# Minibinder substitutions against a DUF3365 domain-containing protein

Target, a DUF3365 domain-containing protein from Phaeodactylibacter sp.: MKWKTIALTGLFALLSFFACTNNTASNEPAARQEAPLELTAEEREAFLEKGSYITATTFSALSGKLRSALQEEGVPGAVAYCNLVAYPLVDSLSQVHQATIRRTSLKIRNPKDKPTATELAVLETYHANAEKGASLLPGVVAIDQSTVAYYAPILTQELCLQCHGKIGETLKAEDYTLVKELYPEDEAIGYQSGDLRGMWSVTFRR

Starting design, a 75-residue minibinder: DDDLFDEFGLSPFALEQLYKAFHDEFSEDELYELFQLAREGMDAEERFRAIRRRFPGLTAEQFYEIISLMFYQAP

The site ran along a target helix from Glu49 to Arg67, with Pro138, Trp200 and the Gln157–Leu159 stretch nearby. The binder faced it mainly with helices 3 and 4. All structures and binding outcomes here were computed, not measured.

## Ser11Asn and Phe48Ala

Once Ser11Asn and Phe48Ala were made, the predicted interaction was severely undermined. Binder Ser11 had hydrogen-bonded to target Gln157 and Glu158, and Phe48 had packed against target Glu49. The variant could not be placed reliably. Asparagine may have misplaced the polar group, or alanine removed needed bulk.

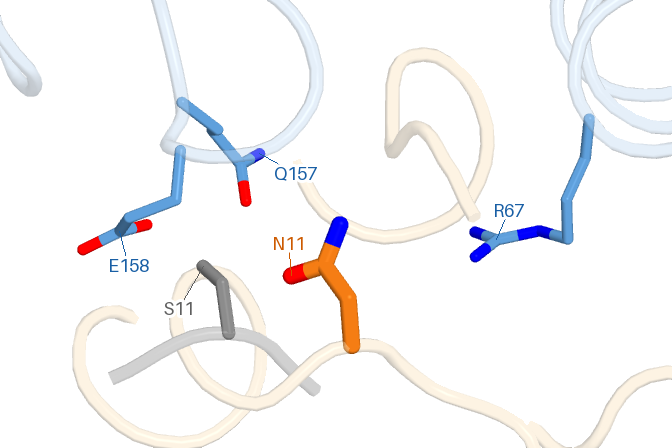
Ser11Asn on the earlier pose near Arg67, Gln157 and Glu158, with the old side chain gray, the new one orange and target residues blue. Only one of the repeated predictions is pictured each time, with dashes for its possible hydrogen bonds; the discussion ignores those that don't recur across predictions.

## Arg47Met and Ser68Asp

Relative to the starting design, Arg47Met with Ser68Asp was likely very detrimental to binding. Binder Arg47 had hydrogen-bonded to target Ser60, and Ser68 had rested on target Phe59. No dependable pose emerged. Methionine lacks arginine's donors, and aspartate would put a charge against an aromatic ring.

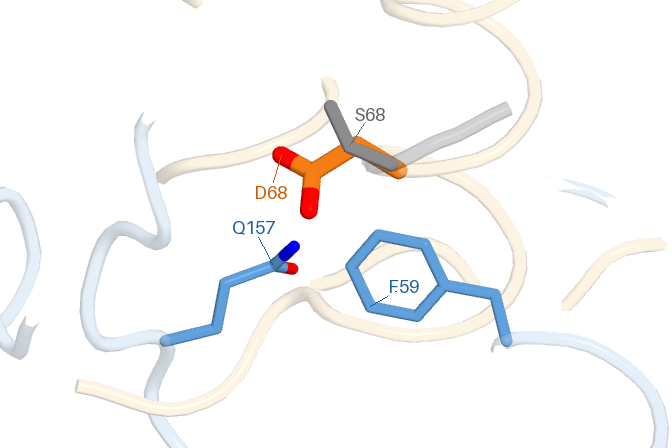
Ser68Asp on the earlier pose, with target Phe59 and Gln157.

## Phe71Asn and Tyr72Phe

Taken as a pair, Phe71Asn and Tyr72Phe appeared to disfavor binding strongly in the model. In helix 4, Phe71 had grazed target Phe59, Ser60 and Ser63, while Tyr72 had packed against target Arg67, Gln157 and Leu159. The variant's placement was uncertain, and either the lost ring or the lost hydroxyl could have been responsible.

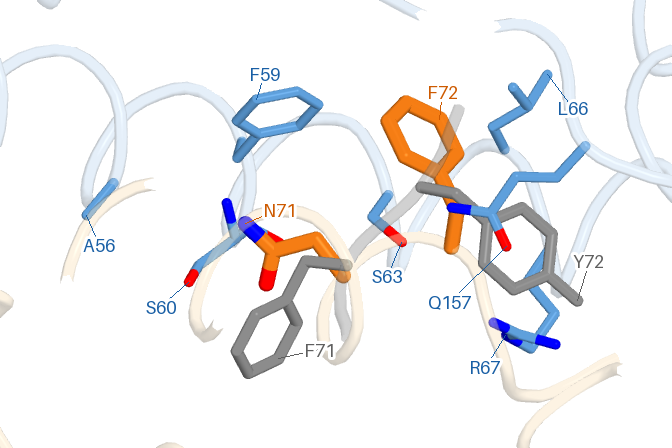
Phe71Asn and Tyr72Phe on the earlier pose, near target Phe59, Ser63, Arg67 and Gln157.

## Ala44Met and Tyr64Gln

With Ala44Met and Tyr64Gln in place, the modelled interaction was greatly weakened. Binder Ala44 had sat against target Thr57. Tyr64 had nestled among target Thr55, Phe59, Pro138, Ala152, Pro153 and Trp200, hydrogen-bonding to the Pro153 backbone. No credible complex resulted. Glutamine probably filled this largely nonpolar pocket poorly, though methionine may also have crowded Thr57.

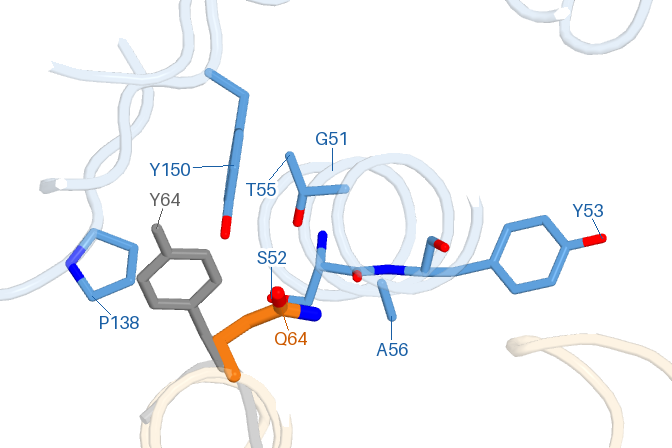
Tyr64Gln on the earlier pose, near target Thr55, Ala56, Pro138 and Tyr150.

## Ala60Asn and Pro75Asn

Ala60Asn with Pro75Asn was expected to be highly detrimental to binding. Binder Ala60 had packed against target Leu48 and Glu49, its backbone bonding to Ser52. The terminal Pro75 had lain against target Arg103, with a backbone bond to Arg197. The variant found no clear pose, perhaps because asparagine suited these close contacts less than compact nonpolar residues did.

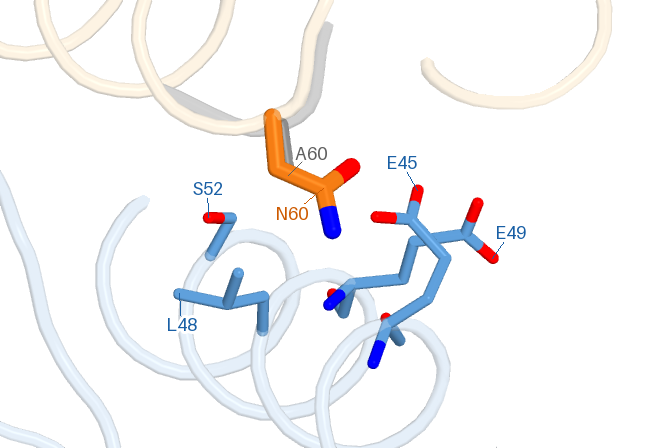
Ala60Asn on the earlier pose, with target Glu45, Leu48, Glu49 and Ser52.

## Glu61Arg and Phe71Tyr

Together, Glu61Arg and Phe71Tyr appeared to favor binding in the model, and this variant became the current lead. Binder Arg61 packed against target Pro138, as glutamate had. Tyr71 settled onto target Phe59 and Ser63, which phenylalanine had only brushed. The pose shifted: binder Ala60 moved its backbone bond from target Ser52 to Glu49, and Ser11 lost its bond to target Gln157. A ring with a polar tip plausibly suited the mixed surface at position 71, but the charge reversal at 61 may also have contributed.

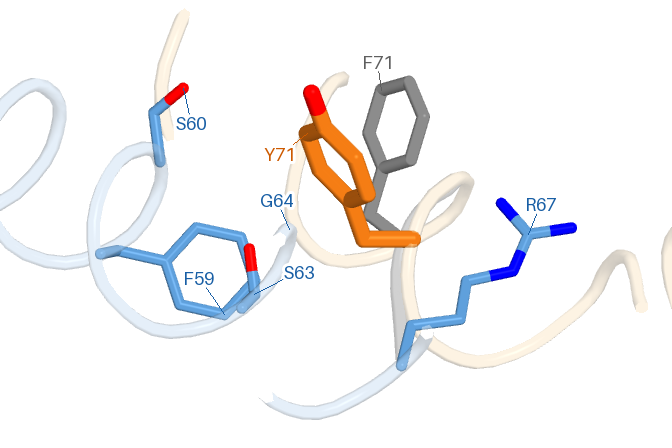
Phe71Tyr, with the old binder laid onto the new pose, near target Phe59, Ser60, Ser63 and Arg67.

## Phe22Tyr and Ser68Met

Once Phe22Tyr and Ser68Met were introduced, predicted binding fell far below that of the current lead. Binder Phe22 had no lasting target contact, whereas Ser68 had packed against target Phe59 and bonded through its backbone to Gln157. The variant lacked a reliable pose. Both aspartate and methionine had now accompanied a steep decline, suggesting limited room at 68, although neither was tested alone.

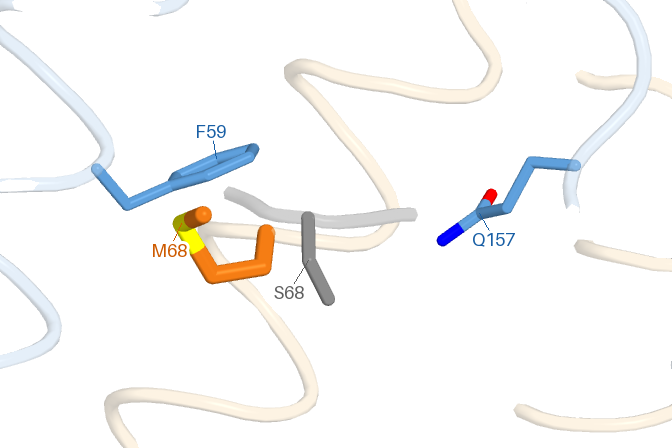
Ser68Met on the earlier pose, with target Phe59 and Gln157.

## Phe5Asn and Leu15Ile

Relative to the current lead, Phe5Asn with Leu15Ile was likely very harmful to binding. Binder position 5 made no steady target contact before or after, and position 15 lost only a glancing touch on target Trp3. The pose moved, but these contacts did not explain so large a decline.

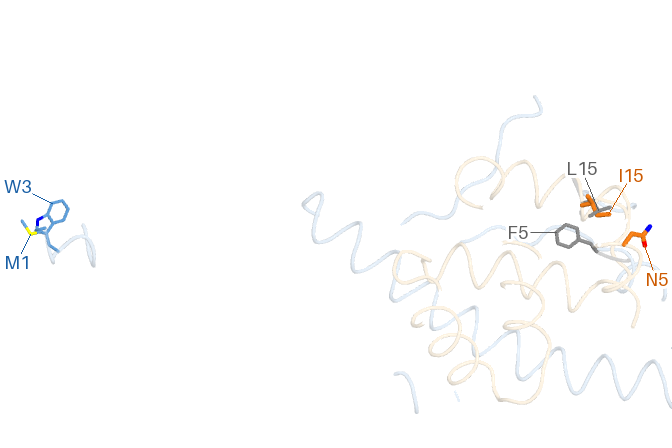
Phe5Asn and Leu15Ile, with target Met1 and Trp3.

## Leu31Ile and Ala74Glu

In combination, Leu31Ile and Ala74Glu appeared to disfavor modelled binding heavily. Leu31, in binder helix 2, had packed against target Trp3, and Ala74, in the tail, had skimmed target Arg67. No trustworthy pose was found. Isoleucine's branching may have disturbed the helix, or glutamate may have been repelled by target Glu158.

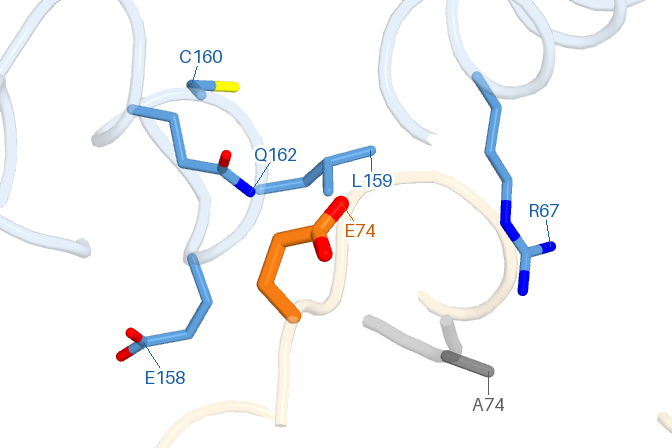
Ala74Glu on the earlier pose, near target Arg67, Glu158, Leu159 and Cys160.

## Leu69Phe and Gln73Gly

Once Leu69Phe and Gln73Gly were made, the predicted interaction was strengthened, and this variant became the current lead. Both binder positions still only grazed target Gln157, with Gly73 also brushing Glu158. Elsewhere, binder Ser11, Phe13 and Tyr19 gained packing against target Glu158, Ser193 and Lys4, respectively, while Tyr64 lost target Thr55 and Ile67 lost Ala56. The benefit was probably indirect. Glycine's flexibility may have helped the tail lie along the target, where the backbone of binder Ala74 now bonded to that of Leu159.

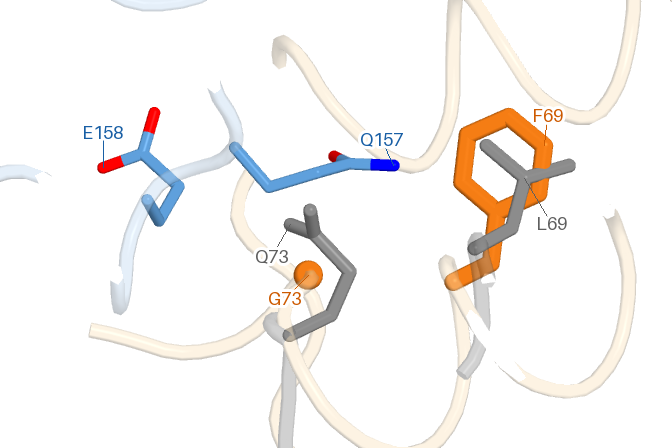
Leu69Phe and Gln73Gly, with target Gln157 and Glu158.

## Gly73Ala and Ala74Val

Gly73Ala with Ala74Val was likely to be a major setback for binding. Both tail positions lost steady target contact, including the backbone bond to Leu159. The pose shifted, and binder Ser68 lost its bond to target Gln157, though Tyr64 regained target Thr55. The added bulk may have prevented the tail from fitting closely.

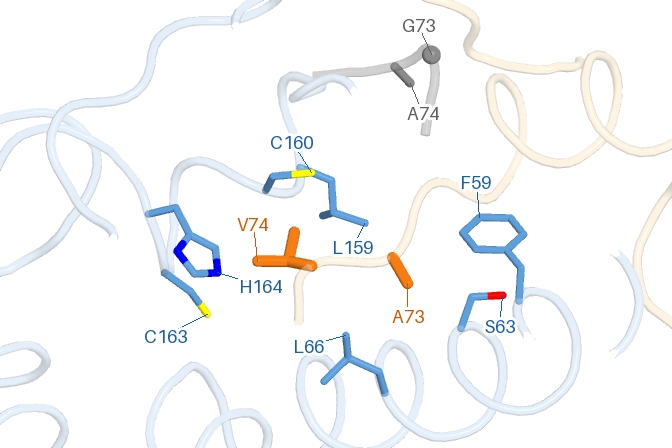
Gly73Ala and Ala74Val, with the old binder laid onto the new pose, near target Phe59, Leu66, Leu159 and Cys160.

## Leu15Tyr and Asp24Glu

Taken together, Leu15Tyr and Asp24Glu appeared strongly unfavorable for computed binding. Neither binder residue had held a steady target contact, and the variant could not be positioned with confidence. Contacts offered no explanation, but this second decline involving Leu15 hinted at a role in the binder's own fold.

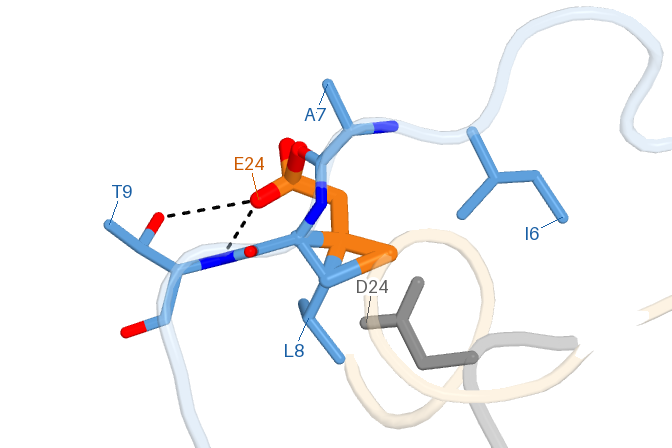
Asp24Glu, with target Ile6, Ala7, Leu8 and Thr9.

## Tyr72Pro and Ala74Val

After Tyr72Pro and Ala74Val, the modelled interaction was badly undermined. Binder Tyr72 had packed against target Phe59, Ser63, Gln157 and Leu159 and formed backbone bonds with Glu158 and Leu159. In a shifted pose, proline kept the Gln157 and Leu159 packing but bonded to target Arg67 instead. Val74 traded its Leu159 bond for packing against target Phe59 and Ile154. The new contacts apparently could not replace the ring and the backbone pairing.

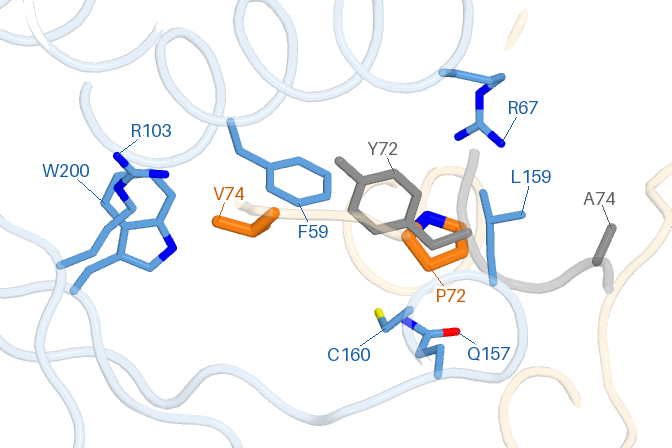
Tyr72Pro and Ala74Val, near target Phe59, Arg67, Gln157 and Leu159.

## Lys20Arg and Glu40Met

Compared with the current lead, Lys20Arg with Glu40Met was expected to harm binding greatly. Binder Lys20 had lain against target Leu8, while the loop residue Glu40 had no persistent target contact. No convincing pose emerged. Arginine preserves the charge, and the contacts left the size of the loss unexplained.

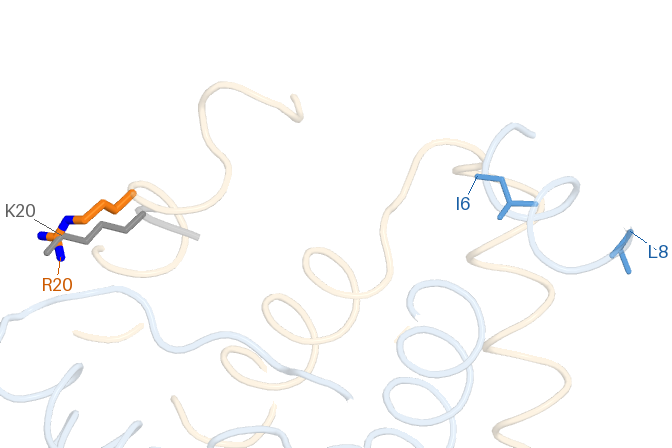
Lys20Arg, with target Ile6 and Leu8.

## Phe63Tyr and Phe69Ser

As a pair, Phe63Tyr and Phe69Ser appeared to disfavor predicted binding sharply. Binder position 63 still packed against target Ala56, and 69 still grazed Gln157. However, the pose shifted, and binder Tyr19, Ala60 and Arg61 lost contacts with target Lys4, Glu49 and Pro138, respectively. A buried hydroxyl at 63 or lost bulk at 69 may have unseated helix 4.

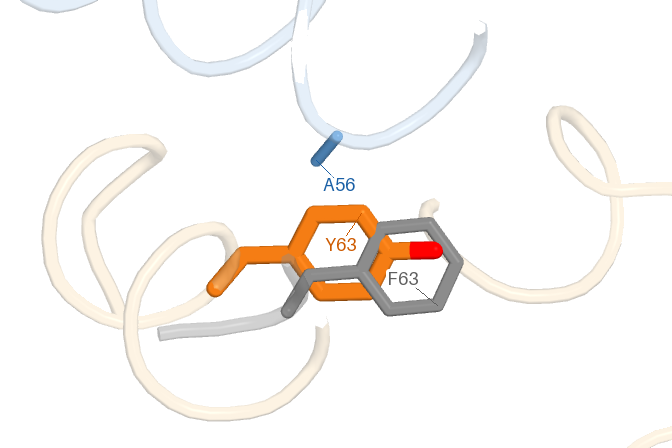
Phe63Tyr, with target Ala56.

## The final design

The best design overall carried Glu61Arg, Leu69Phe, Phe71Tyr and Gln73Gly. It had a confidently modelled interface and was predicted to bind far better than the starting design.

Final sequence: DDDLFDEFGLSPFALEQLYKAFHDEFSEDELYELFQLAREGMDAEERFRAIRRRFPGLTARQFYEIISFMYYGAP

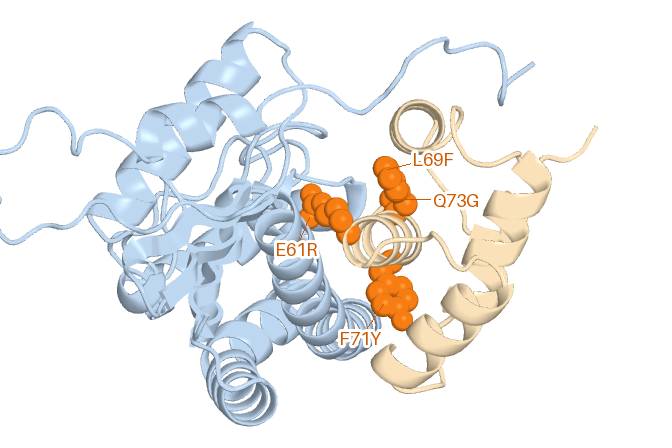
The final complex, with the target pale blue, the binder pale orange and side chains that differ from the start as orange spheres.

## What the predictions favor

Because substitutions came in pairs, these preferences are inferences. The predictions favored an aromatic face on binder helix 4: Phe63 on target Ala56, Tyr64 against Phe59 and Trp200, Tyr71 on Ser63 and Arg67, and Tyr72 reaching Gln157 and Leu159. Small residues suited the close approaches, with Ala60 by target Ser52 and Ser68 by Phe59. Phe69 and a slim Gly73–Ala74 tail accompanied backbone pairing with target Glu158 and Leu159.

Around this core, the favored design kept polar links from binder Ser11, Arg47 and Arg52 to target Glu158, Ser60 and Glu49, respectively. Binder Phe48 packed against target Tyr53, while Tyr19 and Leu31 met target Trp3.

The predictions argued against removing the helix 4 rings, enlarging positions 60, 68 or 74, or treating residues with little target contact, such as Leu15, as free to change.